Scientist: The target is a type II toxin-antitoxin system VapC family toxin from Cyanophyceae: MSHKKAYIDSGVLITAFQGIQSASIKAYQILNDENRQFASSRFVQLEVLPKATFNKQQEEIEFYETFFLAVNYWATDLEKIIQNAHEIAGTYGLAAMDALHVAAALQIRPLA

The starting minibinder is: RRRALRRRTLRLLLRRLAGGDPDSPLARAMTRFLFGILRRLADSDELRAEIEAIEAEHERRGGRFSPELEARLERVVEEIFR

Predicted starting complex, target first:
Amino acid sequence: MSHKKAYIDSGVLITAFQGIQSASIKAYQILNDENRQFASSRFVQLEVLPKATFNKQQEEIEFYETFFLAVNYWATDLEKIIQNAHEIAGTYGLAAMDALHVAAALQIRPLA
Amino acid sequence: RRRALRRRTLRLLLRRLAGGDPDSPLARAMTRFLFGILRRLADSDELRAEIEAIEAEHERRGGRFSPELEARLERVVEEIFR
């Protein structure tokens, strides 16, 4: 079994960029765990890049894009993610984006 | 295309790393993240070791670059986006 995977959702990236003391340090604890390879999805890109672009936050865009360069595993079966997110949200009472991130993370989770 | 990625990445690294307060846990975490990105992109143990050496020297210098250290970082970035 190779390195473990970490699905990095939008909240972790946003919190790390904001630089707000204890919350940002916890976000970097996740990001700086070099025993894990990064995973992500286009839902994360959609959540963080368009808003930063509209607000002309060039440094923020660069931070997110630098993270995306280092992603090794992309959750790509978007139809299945959406289907599973519907069930997850209905079962656990999650908001839509949270359910999508959970479903994407489950798609990535490997047992070789 | 890869030249544009090299310049953008190097510009980001120099901007973010030059202003760090070495006594700030947050600044240390941000610095570790950026060097960690380079290690993740590196395709050899030799390149990863050079990145670690650059990070260690940057920390020893109180979060400052020298022309020599910047040249080392630039060479690493060029190799990654070769």

Colleague: Every structure and every verdict on binding here comes from computation, not from experiment.

Scientist: Take L12F/G36K, with the starting binder as the template. Its L12 rests on target E62 and T66, and its G36 grazes target E34. Which way, if any, would binding move?

Colleague: Downward, in the prediction. F12 adds target F63, while K36 hydrogen-bonds to the target backbone at L31, D33 and R36. Binder R40 loses its own bond to D33, so the lysine may be competing with it.

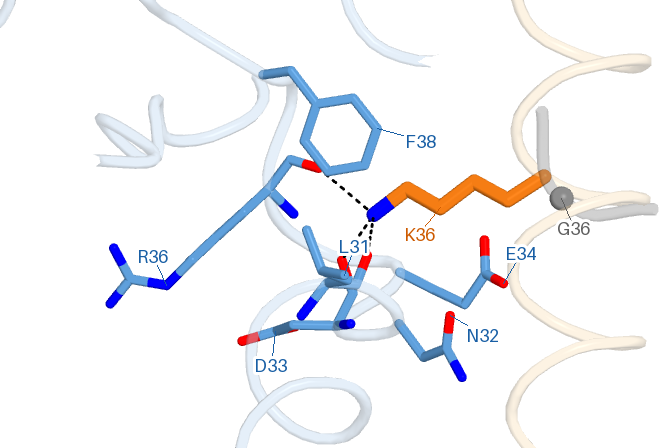
G36K is shown near target L31, D33 and R36, with the old side chain gray, the new one orange and target residues blue. These views use one predicted model apiece and draw its polar contacts as dashes; the text follows the consensus of the predictions, so the two can differ.

Scientist: In F33I/L41E, binder F33 starts against target Y28, L31 and F63, and L41 brushes target L69 and A70. Beneficial, detrimental or neutral?

Colleague: Detrimental, as modelled. The binder shifts, I33 only skims target T66 and A70, and E41 has no lasting contact. Isoleucine probably cannot fill the ring's space, though a charge beside nonpolar residues could also hurt.

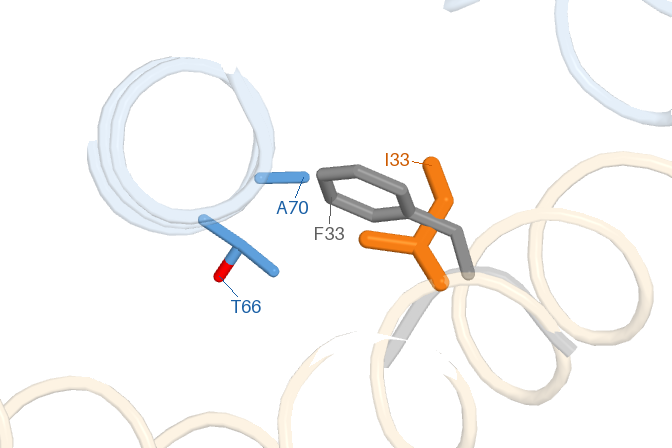
F33I is shown near target T66 and A70, with the old binder laid onto the new pose.

Scientist: Binder A29 lies on target Y28, with a backbone hydrogen bond to target N32. Does A29G/L41V, which also changes the lightly engaged L41, bind better or worse than the template?

Colleague: Far worse, by prediction. G29 keeps the bond but loses Y28, while V41 settles against target L69 and A70. Glycine may cost both a useful methyl group and helix stability.

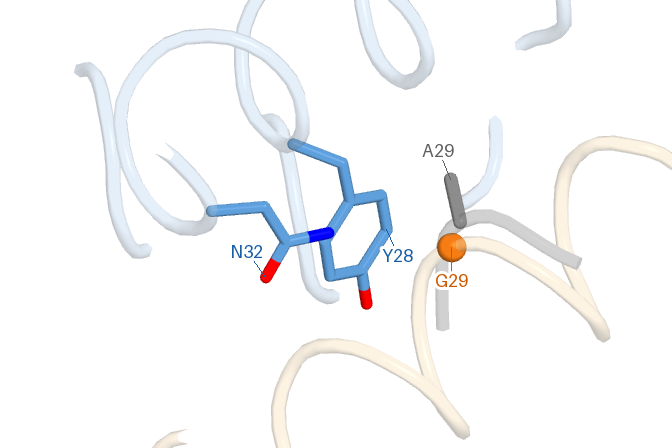
A29G is shown with target Y28 and N32.

Scientist: Binder R8 forms a salt bridge with target E65, and P25 just reaches target I25. Is binding lower or higher after R8L/P25A?

Colleague: Predicted binding is much lower. The binder sits differently, with L8 on target E62 and T66 and A25 out of steady contact. Losing the charge pair may release helix 1 from its position.

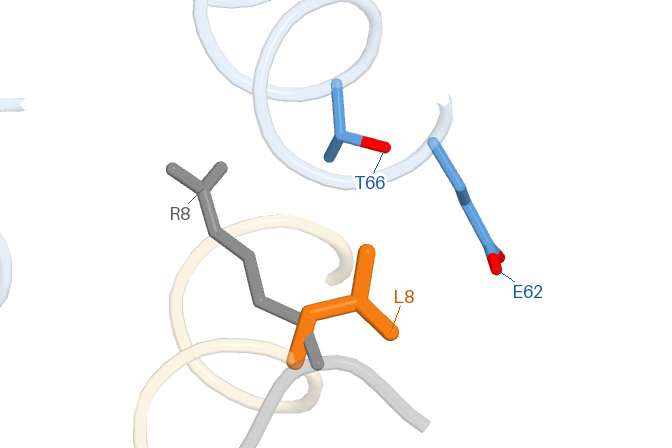
R8L is shown with target E62 and T66, with the old binder laid onto the new pose.

Scientist: Binder R32 leans on target N32, and F33 on target Y28, L31 and F63. In what direction would R32E/F33Y move binding?

Colleague: Sharply downward, as computed. In a different binding arrangement, E32 has no stable partner and Y33 meets target Q29. The nonpolar site may reject a hydroxyl, or target D33 and E34 may repel the glutamate.

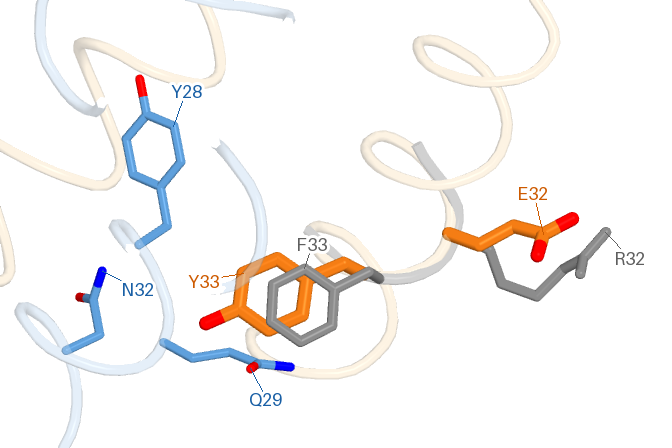
R32E/F33Y is shown with target Y28, Q29 and N32, with the old binder laid onto the new pose.

Scientist: R8N/I37Y changes the binder's bridge to target E65 and its contact with target T66 and A70. Which label fits?

Colleague: Strongly detrimental, in the prediction. The mutant cannot be placed reliably, so its contacts are unknown. Asparagine lacks arginine's reach and charge, and tyrosine may be too bulky.

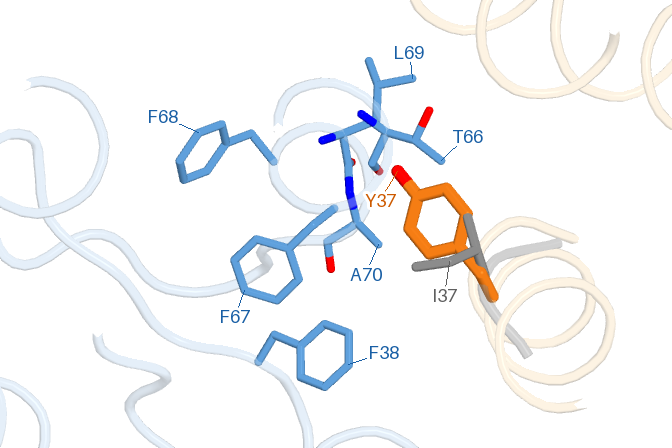
I37Y is laid onto the template's pose near target F38, T66 and A70.

Scientist: Binder R15 has no steady partner, and R32 touches target N32. Does R15L/R32M leave binding better or worse?

Colleague: Worse, as modelled. L15 stays free, M32 still touches N32, and binder L26 loses target S24. These contacts explain little, though removing positive charges near an acidic surface could matter.

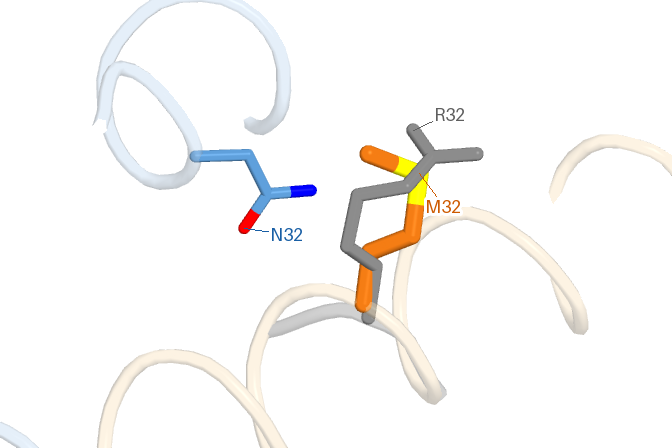
R32M is shown beside target N32.

Scientist: With binder L12 on target E62 and T66, and R32 on target N32, is binding lower or higher after L12R/R32Y?

Colleague: Far lower, by prediction. R12 merely grazes target Q58 and E62, and Y32 hardly reaches N32. Helix 1 gains contacts elsewhere, but binder M30 leaves target Y28. Position 12 may need nonpolar packing despite the acids nearby.

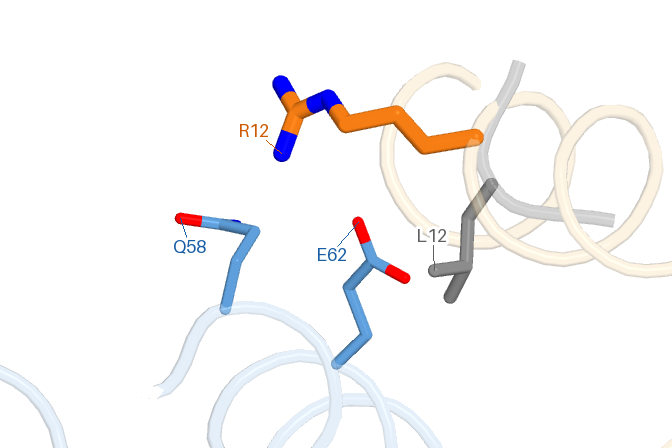
L12R is shown with target Q58 and E62, with the old binder laid onto the new pose.

Scientist: Binder M30 rests on target Y28. Binder R40 bonds to the target backbone at L31, D33 and R36 and lies against F38 and A70. Where would M30L/R40N move binding?

Colleague: Steeply downward, as computed, with no trustworthy placement. Asparagine is probably too short to reproduce arginine's hydrogen bonds, though the leucine may contribute.

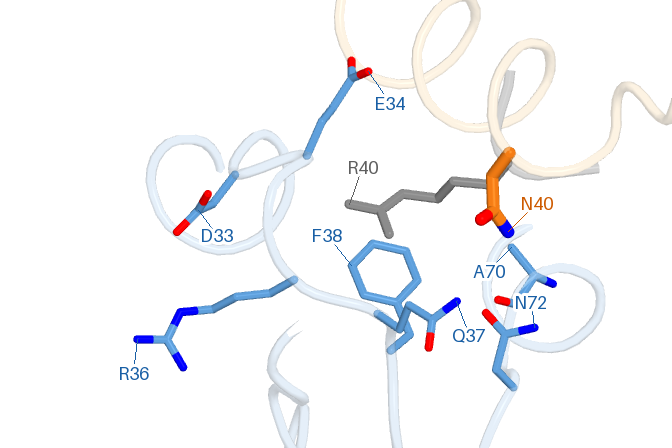
R40N is laid onto the template's pose near target D33, R36 and F38.

Scientist: R15N/M30L replaces the binder's unpartnered R15 and, again, the methionine on target Y28. Beneficial, detrimental or neutral?

Colleague: Very detrimental, in the prediction. L30 touches target Y28 and F63, N15 stays free, and binder L26 loses target S24. The contacts don't account for so large a drop.

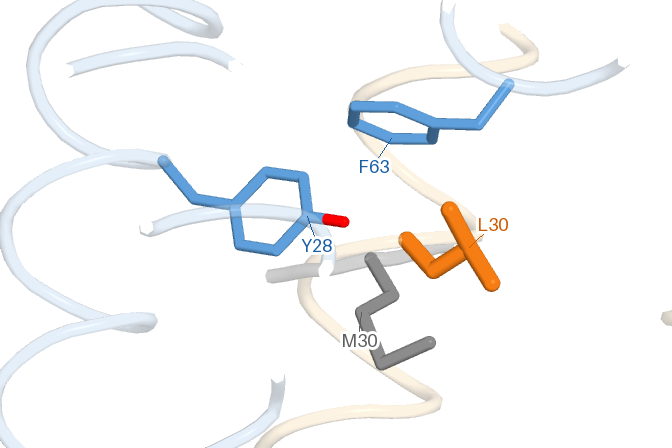
M30L is shown with target Y28 and F63.

Scientist: M30E/V77L changes that same methionine, plus binder V77, which has no regular target contact in helix 4. Better or worse?

Colleague: Better, as modelled, so this mutant becomes the template. E30 still lies on target Y28, L77 stays off the interface, and binder R8 gains target E62. Glutamate may preserve methionine's slender reach, but the cause is unclear and neither swap can be credited alone.

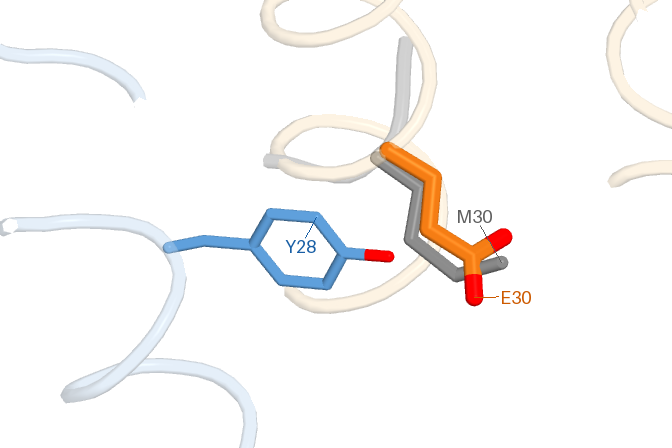
M30E is shown beside target Y28.

Scientist: Binder L12 touches target E62 and T66, while L26 touches target G19, S24, I25 and Y28. Is binding lower or higher after L12F/L26V?

Colleague: Predicted binding is higher, and both swaps join the template. F12 spans target E59, E62, F63 and T66, V26 gives up only S24, and binder F33 gains target F38 and F67. The rings seem to seat more fully. L12F also appeared in the losing mutant with G36K, so its companions apparently matter.

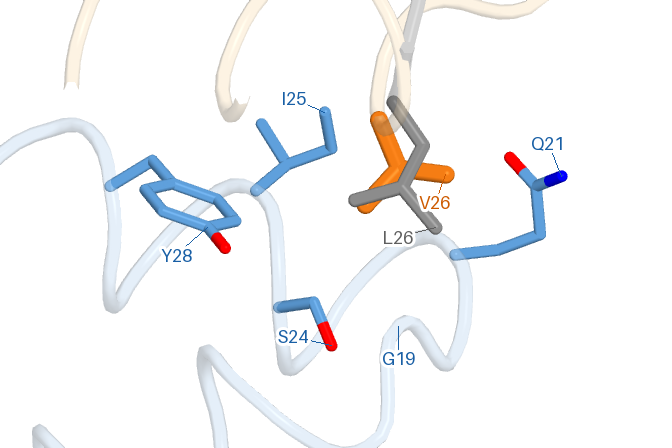
L26V is shown with target G19, S24, I25 and Y28.

Scientist: Binder R15 now forms salt bridges with target E59 and E62, and R40 still holds the target backbone. Which way would R15K/R40I move binding?

Colleague: Far downward, by prediction, and no dependable arrangement emerges. Isoleucine's side chain cannot donate hydrogen bonds, a likely cause, though lysine may also bridge the acids less well.

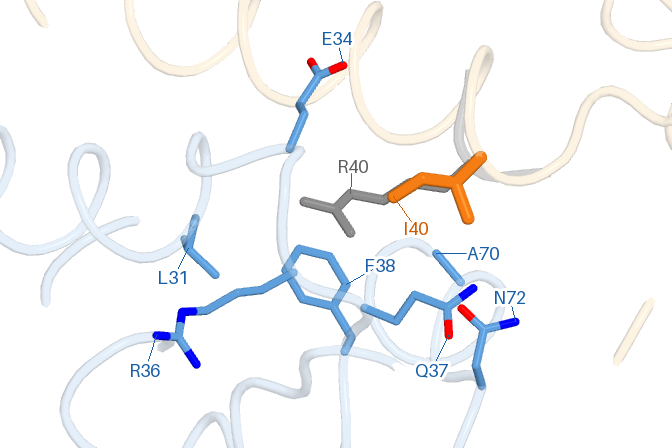
R40I is laid onto the template's pose near target L31, R36 and F38.

Scientist: Binder R8 engages target E62 and E65, and E30 meets target Y28. Choose a label for R8K/E30S.

Colleague: Highly detrimental, as computed, with the binder's position uncertain. Lysine keeps the charge, so arginine's shape may matter, or serine may be too short to cover Y28.

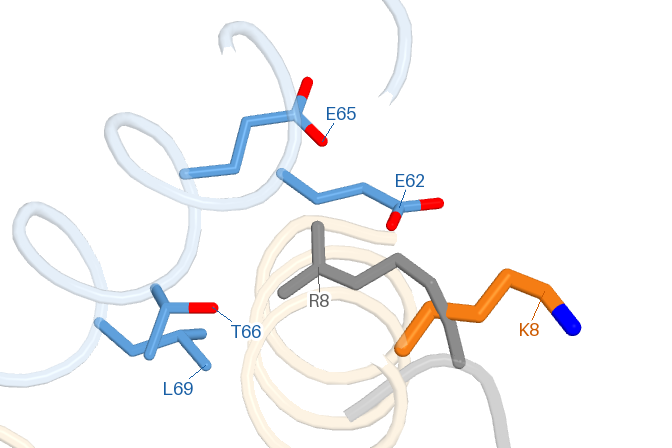
R8K is laid onto the template's pose near target E62 and E65.

Scientist: Binder L5 sits against target L69, and R32 against target N32. Does L5F/R32K bind better or worse?

Colleague: Much worse, in the prediction, with no credible complex to inspect. The ring might crowd L69, or lysine might lack the flat surface that arginine offers N32.

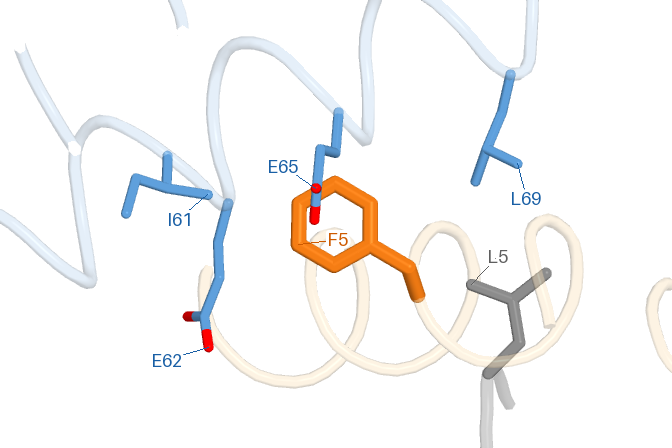
L5F is laid onto the template's pose near target E65 and L69.

Scientist: Binder V26 contacts target G19, I25 and Y28, and I37 contacts target A70. Is binding lower or higher after V26Q/I37F?

Colleague: Far lower, as modelled, and the placement is unresolved. Glutamine brings a polar group to a largely nonpolar patch. Both mutants with a ring at 37 fare badly, suggesting limited room, though each carries another swap.

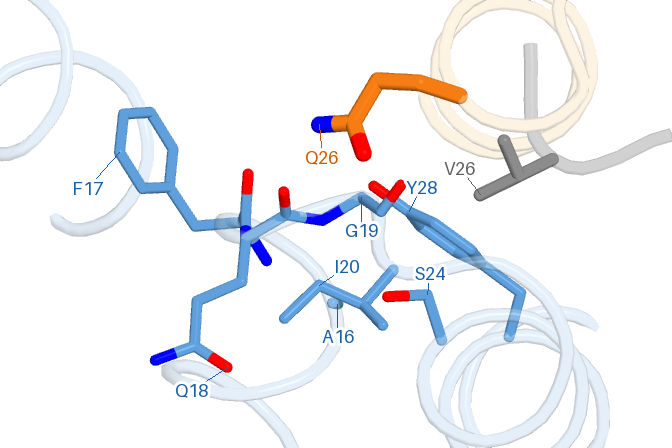
V26Q is laid onto the template's pose near target G19, S24 and Y28.

Scientist: Binder R8 pairs with target E65, and R11 with target E62. In what direction would R8Y/R11K move binding?

Colleague: A long way downward, by prediction. The binder takes another position, with Y8 on target F63 and T66 and K11 without a steady partner. The lost salt bridges probably help align helix 1.

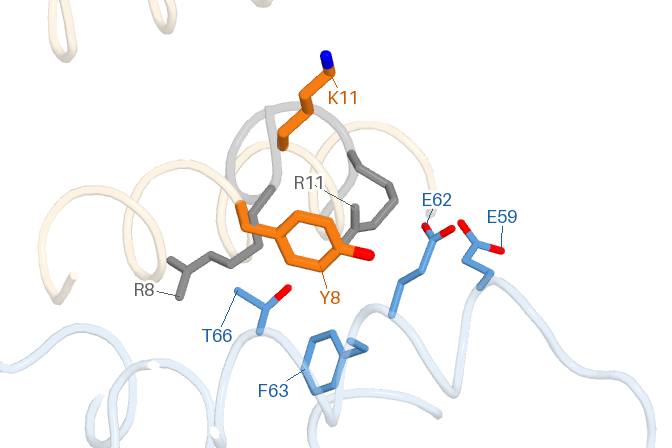
R8Y/R11K is shown with target E62, F63 and T66, with the old binder laid onto the new pose.

Scientist: R8I/F33Y changes that bridge to target E65 and the binder ring nestled among target Y28, L31, F38, F63 and F67. Beneficial, detrimental or neutral?

Colleague: Severely detrimental, as computed, and no arrangement is convincing. That fits a hydroxyl being unwelcome in the pocket, but every mutant replacing R8 also suffers, so the causes can't be separated.

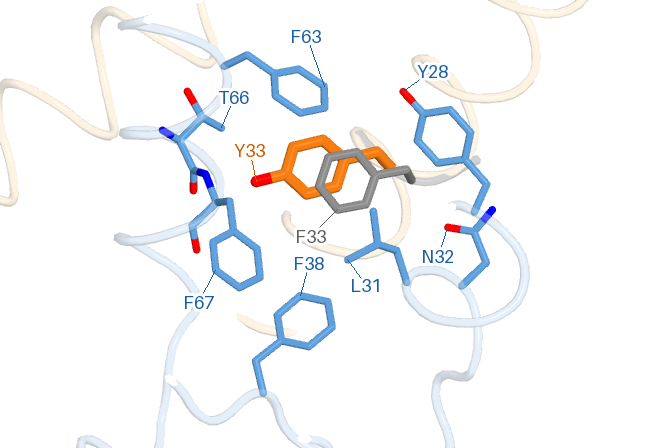
F33Y is laid onto the template's pose among target Y28, L31, F38, F63 and F67.

Scientist: Binder F12 covers target E59, E62, F63 and T66, and R15 bridges those two glutamates. Does F12I/R15E leave binding better or worse?

Colleague: Far worse, in the prediction. I12 keeps only E62, and E15 has no lasting contact. Binder V26 also loses target Y28, and R40 its bond to target L31. Reduced packing and charge repulsion are both plausible causes.

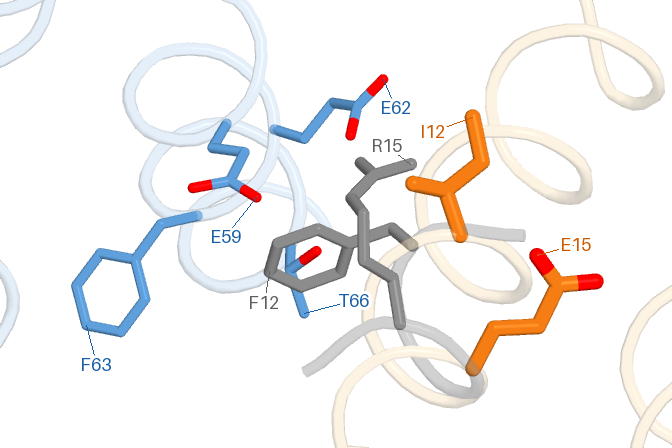
F12I/R15E is shown with target E59, E62, F63 and T66.

Scientist: Which design is best overall?

Colleague: The template carrying L12F/L26V/M30E/V77L. It has a confidently modelled interface and is predicted to bind far better than the start: RRRALRRRTLRFLLRRLAGGDPDSPVARAETRFLFGILRRLADSDELRAEIEAIEAEHERRGGRFSPELEARLERVLEEIFR

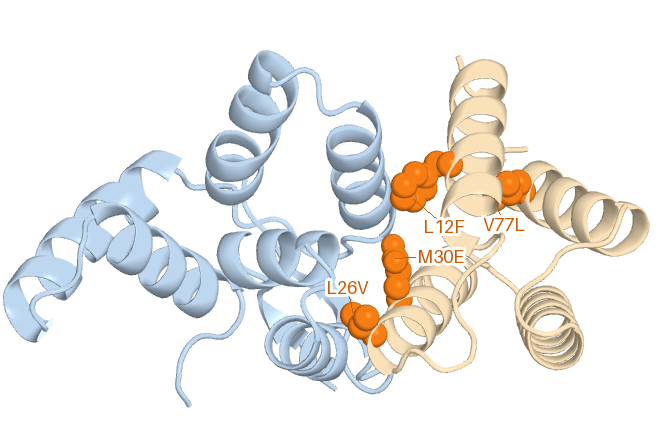
The final complex is shown with the target pale blue, the binder pale orange and the side chains that differ from the start as orange spheres.

Scientist: What does this target want from a binder?

Colleague: On binder helix 1, the predictions favor arginines at 8, 11, 15 and 16, facing target E59, E62 and E65. They surround a phenylalanine at 12 that reaches target F63.

On helix 2, they favor phenylalanine at 33 in the target's aromatic pocket and arginine at 40 against the target backbone. Binder V26, A29 and E30 gather around target Y28, while binder R32 and R39 meet target N32 and E34. The binder's nonpolar L5, I37, L41 and F81 cover target L69 and A70.

They disfavor replacing R8, R15, R32, F33 or R40, and introducing arginine or isoleucine at 12, glycine at 29, leucine or serine at 30, or a ring at 37. Because the swaps come in pairs, each preference at a single position remains an inference.